A nanobody against a tetratricopeptide repeat protein, one mutant at a time

The target is a tetratricopeptide repeat protein from Synechococcales, possibly one domain of a longer chain: MSRDDCLREVTLDRLEEQIAVCDKVVAAYPDDPGPRNERYLLHSLAGNDEQACEDLREALRLAERLPEDELDAQLRSDLEVRRELCAEGPLTSPPTPPAPSP

The starting binder is a nanobody, numbered here straight along its chain: QVQLQESGGGLVQAGSSLRLACAATGSTSRINSTGWYRQAPGKQRGMVAIILIDGRTAYADSVKGRFTISRDNAKNTVYLQMNSLKPEDTATYYCHANTGRTAFSRDEKYNYWGQGTQVTVSS

Predicted starting complex, target first:
Amino acid sequence: MSRDDCLREVTLDRLEEQIAVCDKVVAAYPDDPGPRNERYLLHSLAGNDEQACEDLREALRLAERLPEDELDAQLRSDLEVRRELCAEGPLTSPPTPPAPSP
Amino acid sequence: QVQLQESGGGLVQAGSSLRLACAATGSTSRINSTGWYRQAPGKQRGMVAIILIDGRTAYADSVKGRFTISRDNAKNTVYLQMNSLKPEDTATYYCHANTGRTAFSRDEKYNYWGQGTQVTVSS
Repeated sequence: MSRDDCLREVTLDRLEEQIAVCDKVVAAYPDDPGPRNERYLLHSLAGNDEQACEDLREALRLAERLPEDELDAQLRSDLEVRRELCAEGPLTSPPTPPAPSP
Repeated sequence: QVQLQESGGGLVQAGSSLRLACAATGSTSRINSTGWYRQAPGKQRGMVAIILIDGRTAYADSVKGRFTISRDNAKNTVYLQMNSLKPEDTATYYCHANTGRTAFSRDEKYNYWGQGTQVTVSS
């Protein structure tokens, strides 16, 4: 399974087939944030909001563990654009503001 | 919040080209994706093409290789270039935009639709 197979043939008619391909890629490269960032895209197009945001959060977590010079430039750009998209709604609550200091 | 206005539809012969435009106004900085859907009489509305905030695109099988979606950020306008038109492409074409956290959030408050523009392709 090639690392690039997640988005090789994406059509709107067969998103579930391509998600199944990308499931195998993610399983083959579990420490690579790239496939998870790409599966976010597939789930997003399919309307699978929760699965998309689970993948994005994991991609962000994995990327934090890599040196910046090992992250692909496109992946860094994708994650920066997407970072706040999944921070709202039922996945997180706004943090309570800290009490003011005297 | 977001208003979408389609233009560019018409009646053409098979083999011709058309370019549809979807102009967005309002809170356009929140748009995560813009796309085109179509509905022929007696059929369900189907996805044709979509362009995401990151510039990536996807197409339905029936139009891949013939249709191209593109975006002009300065004009807040998304285009659908339709080449090699077939009678089967006859439909009302709707612009769609999503402002949710994904390209197509199921929460309807994030989904915006244009009025539609008719494309008719005669043999």

Every structure and every gain or loss in binding described here was computed, not measured in an experiment.

The first mutant is Y59W, at the end of CDR2. It ranks lower than the starting design, so the start remains the best design so far. In the start, Y59 pairs with the target's L12 through a hydrogen bond between the two backbones. For W59 the model finds no placement it can trust, so its contacts cannot be read. Because the known contact runs through the backbone rather than the side chain, it does not explain the predicted loss.

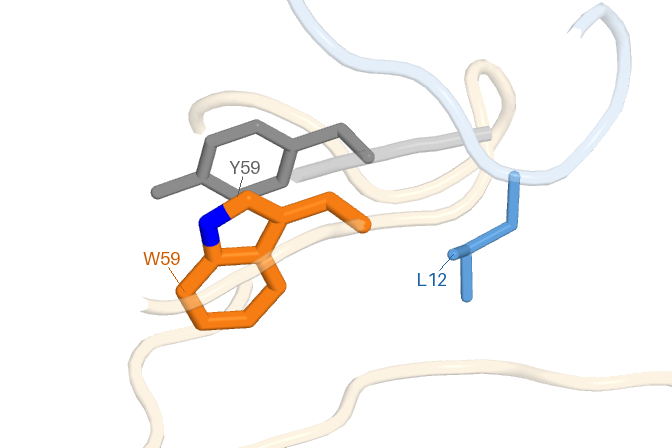
Y59W beside the target's L12, with the old side chain in gray, the new one in orange and the target's residues in blue. These views use one predicted model apiece and draw its polar contacts as dashes; the text counts only contacts that most of the models share.

Next comes R56T, also in CDR2. The predicted effect is strongly negative, and the start stays in place. R56 forms a salt bridge with the target's D78, although the target's own R82, another positive charge, is close by. The mutant has no reliable modelled pose. A likely reason for the drop is that threonine is short and uncharged, so it cannot offer D78 a positive partner.

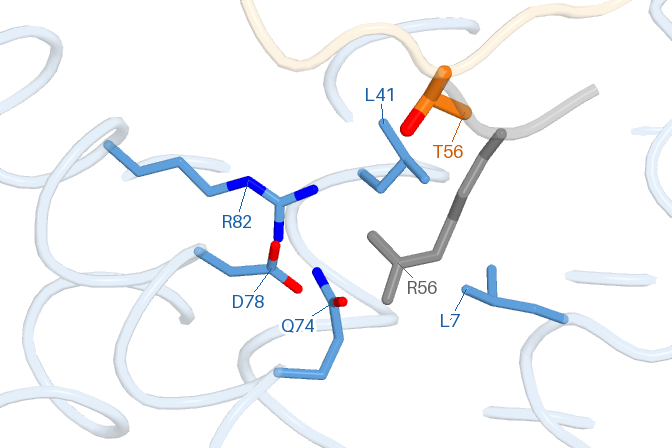
R56T, drawn with the target's L7, L41, Q74, D78 and R82.

N32K changes a residue in CDR1, and it is far inferior by the score. The edit is dropped. N32 makes only slight contact with the target's Y40 and L85 in the start, and the model cannot place K32 with confidence. One inference is that a long, charged side chain is a poor neighbor for the greasy L85.

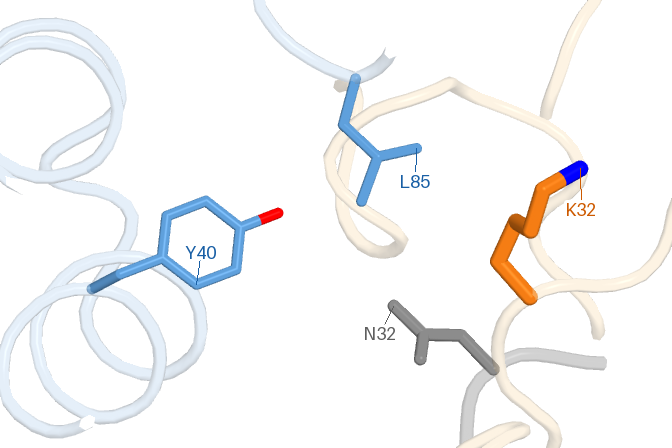
N32K, drawn with the target's Y40 and L85.

The fourth mutant, A103V, sits in CDR3. It is expected to be a weaker binder, and the best design so far is still the start. A103 lies against the target's S44 and L45, and its backbone hydrogen-bonds to S44. No dependable pose comes out for V103. Valine is bulkier than alanine, so perhaps there is little spare room at this spot.

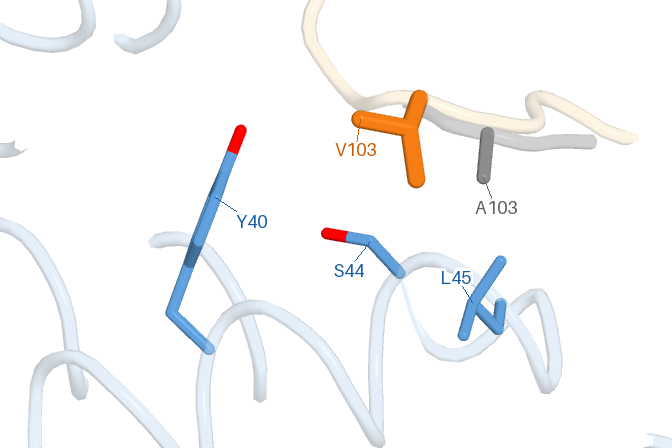
A103V, drawn with the target's Y40, S44 and L45.

D54E lengthens an acidic side chain in CDR2 by one carbon. It ranks higher than the start and is carried forward as the best design so far. D54 has a salt bridge with the target's R82 but also sits near D78, which carries the same negative charge. E54 keeps both of these features and adds contact with the target's V81. The extra length probably lets the side chain touch V81 without giving up R82.

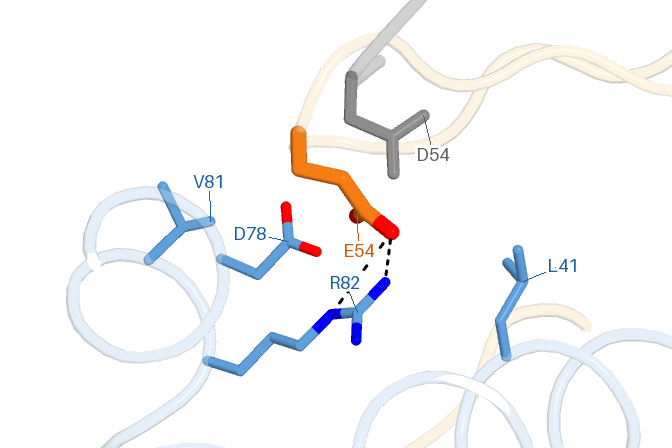
D54E, drawn with the target's L41, D78, V81 and R82.

On that background, F104M swaps an aromatic side chain in CDR3 for a flexible, unbranched one. The edit is expected to help, and it too is kept, so the best design so far now carries E54 and M104. Before and after, residue 104 shares a backbone-to-backbone hydrogen bond with the target's S44 and rests on L45. The only listed difference is a small loss, as the neighboring A103 no longer touches L45. The contacts therefore do not account for the predicted gain.

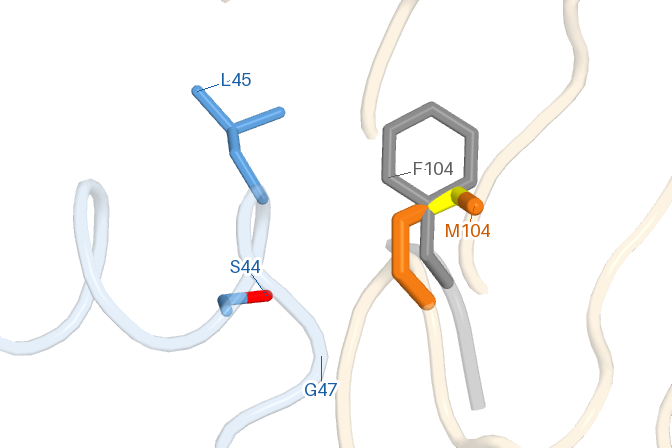
F104M, drawn with the target's S44, L45 and G47.

A103S returns to position 103 with a small polar side chain. It ranks far lower than the best design so far and is not kept. On paper the contacts look healthy: S103 keeps the backbone hydrogen bond to the target's S44, still touches that residue and gains a side-chain hydrogen bond to it, while the binder's L52 gains contact with L45. Nothing in this list explains so large a predicted drop, which is a useful warning that an added hydrogen bond does not guarantee a better score.

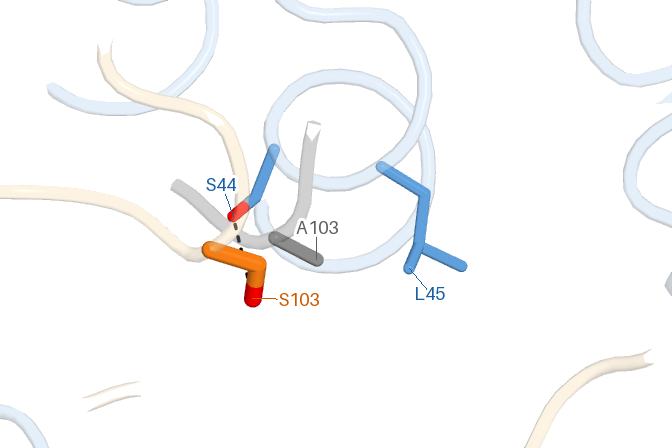
A103S, drawn with the target's S44 and L45.

The next mutant combines Y59W in CDR2 with R106Q in CDR3. By the score it is on a par with the best design so far, which is left unchanged. W59 keeps the backbone pairing with the target's L12, and Q106, like R106 before it, hydrogen-bonds through its side chain to the backbone of G47. Glutamine is polar and fairly long, which may be why it can stand in for arginine here. Since the two edits came together, small opposing effects could be hidden.

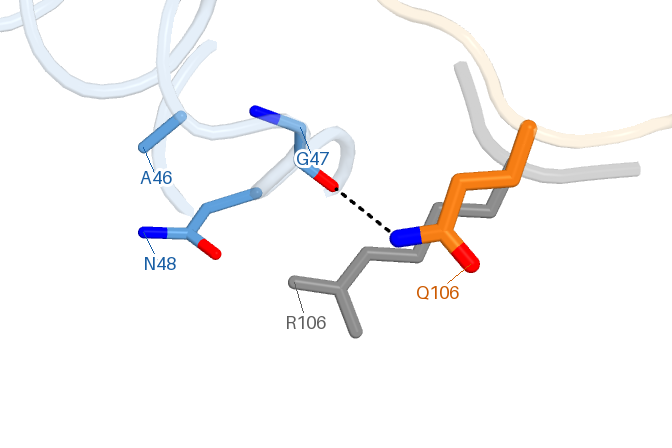
R106Q, drawn with the target's A46, G47 and N48.

R101K plus A103E changes two CDR3 residues at once. The pair is expected to hurt badly, and neither edit is kept. R101 had a salt bridge with the target's E88 and touched C53, with the target's R57 uncomfortably near. K101 loses the salt bridge, touches D49 and C53, and pairs through its backbone with C86. E103 gains a salt bridge with the target's R82 and contacts with Y40. However, the whole binder shifts, and M104 loses its backbone pairing with S44. That shift may matter more than the new contacts, but the share of each edit cannot be told apart.

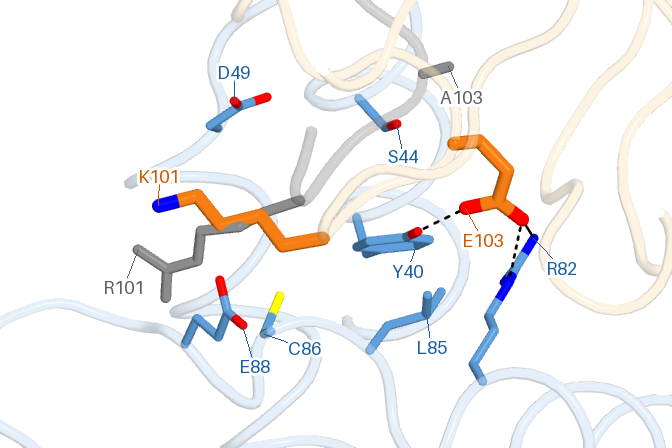
R101K plus A103E, drawn with the target's Y40, S44, D49, R82, L85, C86 and E88.

I53F plus R101P joins an edit in CDR2 to one in CDR3. The predicted effect is positive, and the pair is adopted: the best design so far now has F53, E54, P101 and M104. I53 touched only the target's V81, whereas F53 reaches V81, L91 and P95. P101 gives up the salt bridge with E88 but still touches that residue, and its backbone hydrogen-bonds to Y40. The pose also moves, so that the binder's R30 now hydrogen-bonds to the backbone of L85 and lies against E88 and L91, while E54 loses its contact with V81. The broad aromatic ring of F53 plausibly suits this greasy patch, though the gain belongs to the pair.

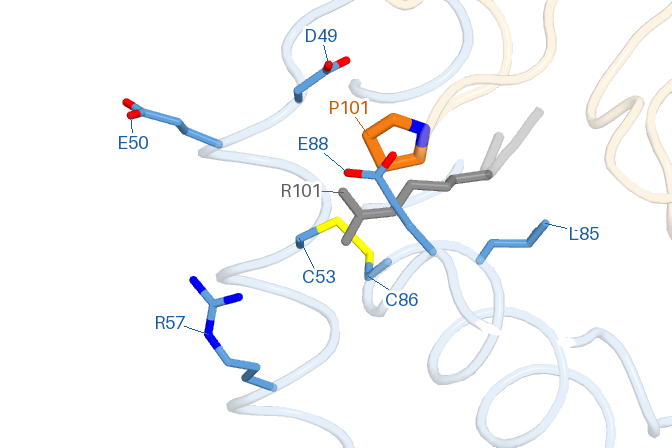
R101P, drawn with the target's D49, E50, C53, R57, L85, C86 and E88.

R30I then replaces that CDR1 arginine. It is far inferior by the score, and R30 stays. I30 has no lasting contact with the target, the pose shifts, and elsewhere F53 loses L91 and R56 loses both L41 and its salt bridge with D78. Isoleucine has neither the charge nor the hydrogen-bonding groups of arginine, which probably explains why the contacts with L85 and E88 are not replaced.

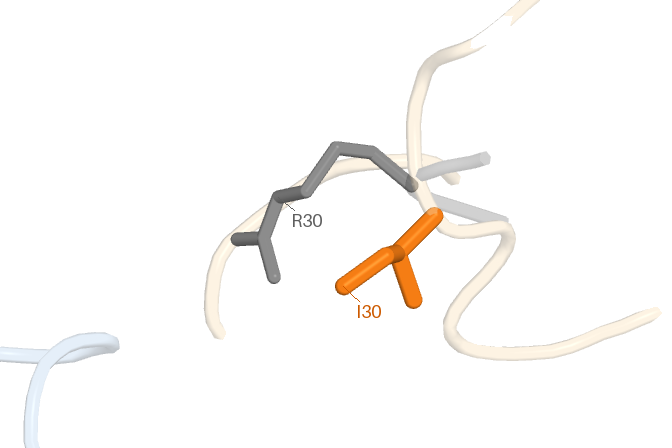
R30I, with the old binder laid onto the new pose and no target residue close enough to be drawn.

R106T, in CDR3, is expected to be a much weaker binder. The best design so far does not change. Its R106 hydrogen-bonds to the backbone of the target's A46 and G47 and to N48. T106 holds on to none of this, and the binder shifts, with R30 and R56 losing polar contacts as well. Threonine is polar but short, so it probably cannot reach the partners that arginine reaches.

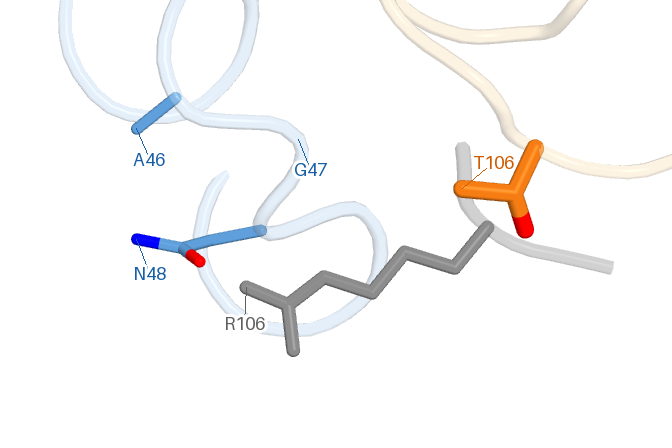
R106T, drawn with the target's A46, G47 and N48.

M104P puts a rigid residue in the middle of CDR3. It ranks far lower and is set aside. The backbone pairing with the target's S44 disappears, only faint contacts with S44, L45, G47 and D49 remain, and R30 loses its contacts with L85, E88 and L91 as the pose moves. Proline's ring restricts the backbone, which likely makes the pairing with S44 hard to keep.

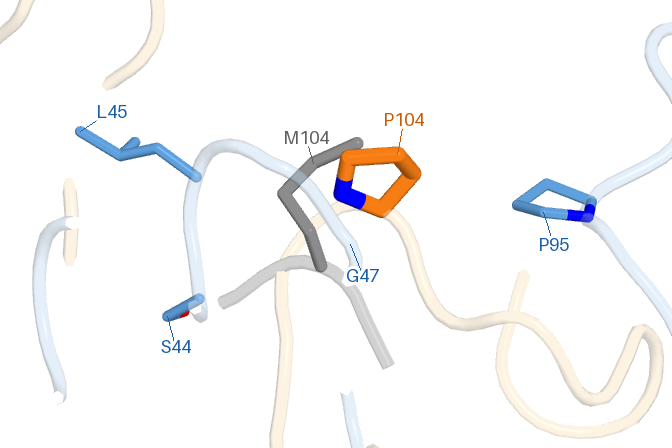
M104P, with the old binder laid onto the new pose and the target's S44, L45, G47 and P95 drawn.

T102R plus M104T alters two nearby CDR3 residues. The predicted effect is strongly negative, and both edits are dropped. T102 touches the target's S44 and D49 and hydrogen-bonds to D49; M104 pairs with S44 and rests on L45. With no trustworthy pose for the mutant, the fate of these contacts is unknown, and the loss cannot be assigned to either edit.

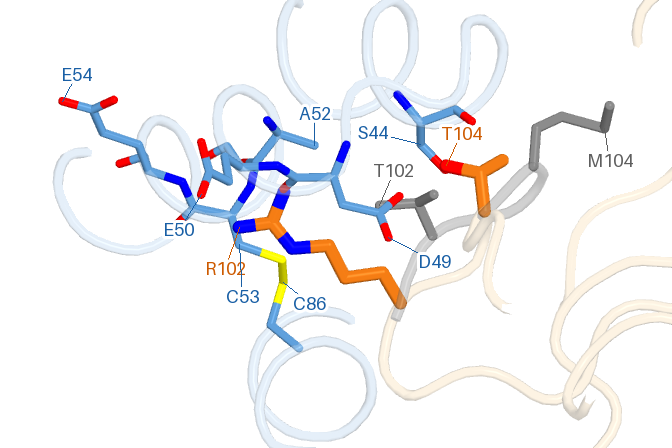
T102R plus M104T laid onto the earlier design's pose, with the target's S44, D49, E50, A52, C53, E54 and C86 drawn.

Y59W comes up again, this time alone on the improved background. It ranks level with the best design so far, which is retained. W59 keeps the backbone pairing with the target's L12 and adds a backbone hydrogen bond to T11. Elsewhere, the binder's I51 touches P98 and its R71 hydrogen-bonds to the backbone of T96. These additions bring no predicted gain, and the contacts do not show why.

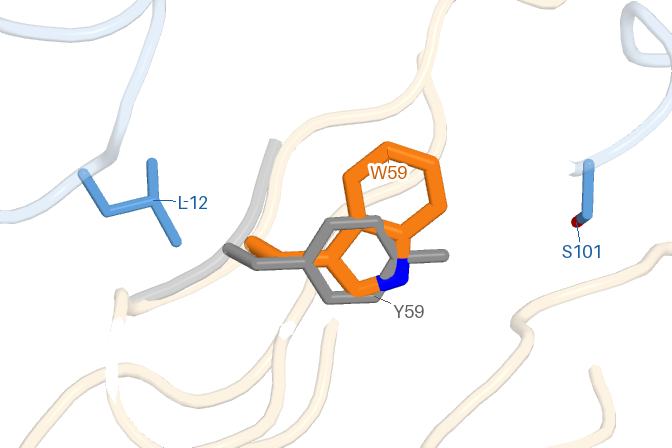
Y59W on the improved background, drawn with the target's L12 and S101.

S105G strips the side chain from a CDR3 serine. It is expected to hurt a great deal, so S105 remains. The serine's hydrogen bond to the target's D49 is reduced to a faint contact, and R30 again loses L85, E88 and L91 as the binder shifts. Glycine has no side chain to hydrogen-bond with, a simple reason for losing the link to D49.

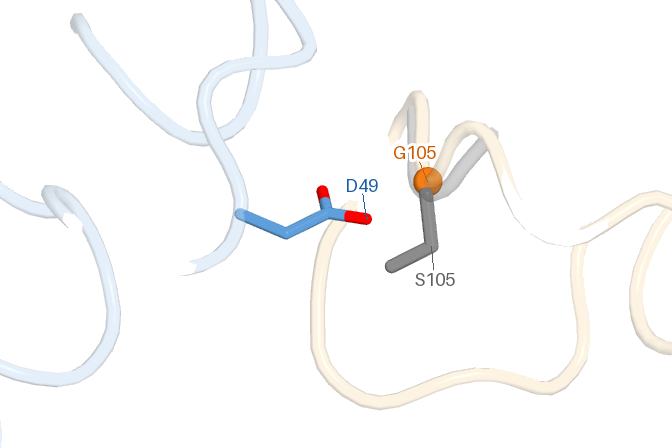
S105G, drawn with the target's D49.

R56K revisits position 56 with another positive residue. The score barely separates it from the best design so far, and R56 is kept. K56 still touches the target's L41, but the modelled salt bridge with D78 is gone, while F53 gains contact with S93. Lysine's length and positive charge probably make it a tolerable substitute where threonine was not.

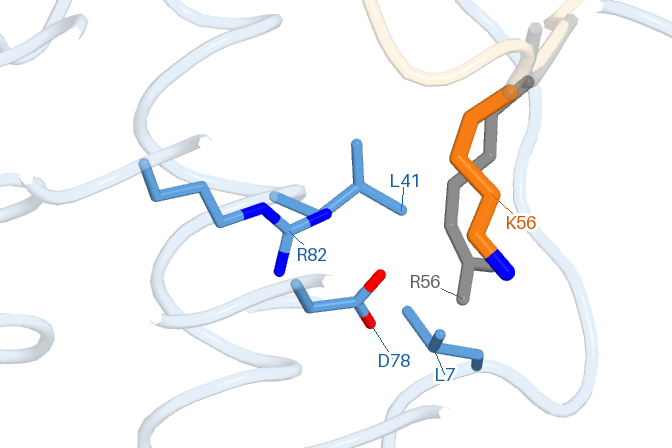
R56K, drawn with the target's L7, L41, D78 and R82.

The overall best is therefore the design with I53F, D54E, R101P and F104M, which is predicted to be far superior to the start: QVQLQESGGGLVQAGSSLRLACAATGSTSRINSTGWYRQAPGKQRGMVAIILFEGRTAYADSVKGRFTISRDNAKNTVYLQMNSLKPEDTATYYCHANTGPTAMSRDEKYNYWGQGTQVTVSS

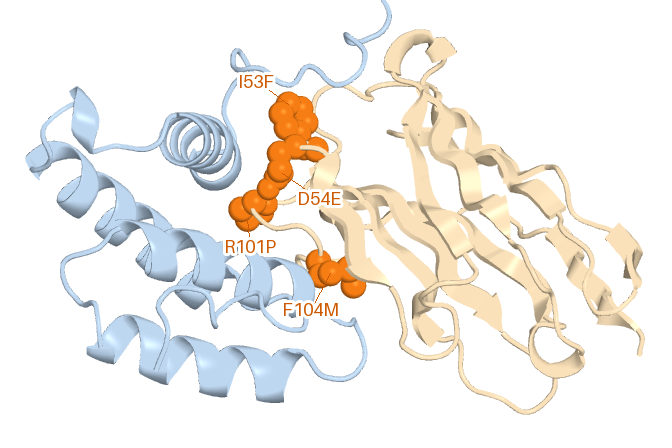
The whole final complex, with the target in pale blue, the binder in pale orange and the side chains that differ from the start as orange spheres.

What does this target want from a binder? In CDR2, the predictions favor a long positive side chain at 56, near the target's D78, and a glutamate at 54, facing R82. They also favor phenylalanine at 53 against V81, L91 and P95, and proline at 101, though those two were tested only together. In CDR1, arginine at 30 spans L85, E88 and L91, and a greasy replacement is predicted to fail there; lysine at 32 also scores poorly.

In CDR3, alanine at 103 scores better than valine or serine, and glutamate did badly in a pair. Position 104 prefers methionine to phenylalanine and should not be proline; threonine is doubtful, having been tried only alongside T102R. Serine at 105 is worth keeping for D49. Position 106 needs a long polar side chain: arginine works, glutamine appears tolerated, and threonine is too short. Tryptophan at 59 offers no predicted advantage. The untested D61, which has a modelled salt bridge with the target's R14, is a sensible residue to leave alone.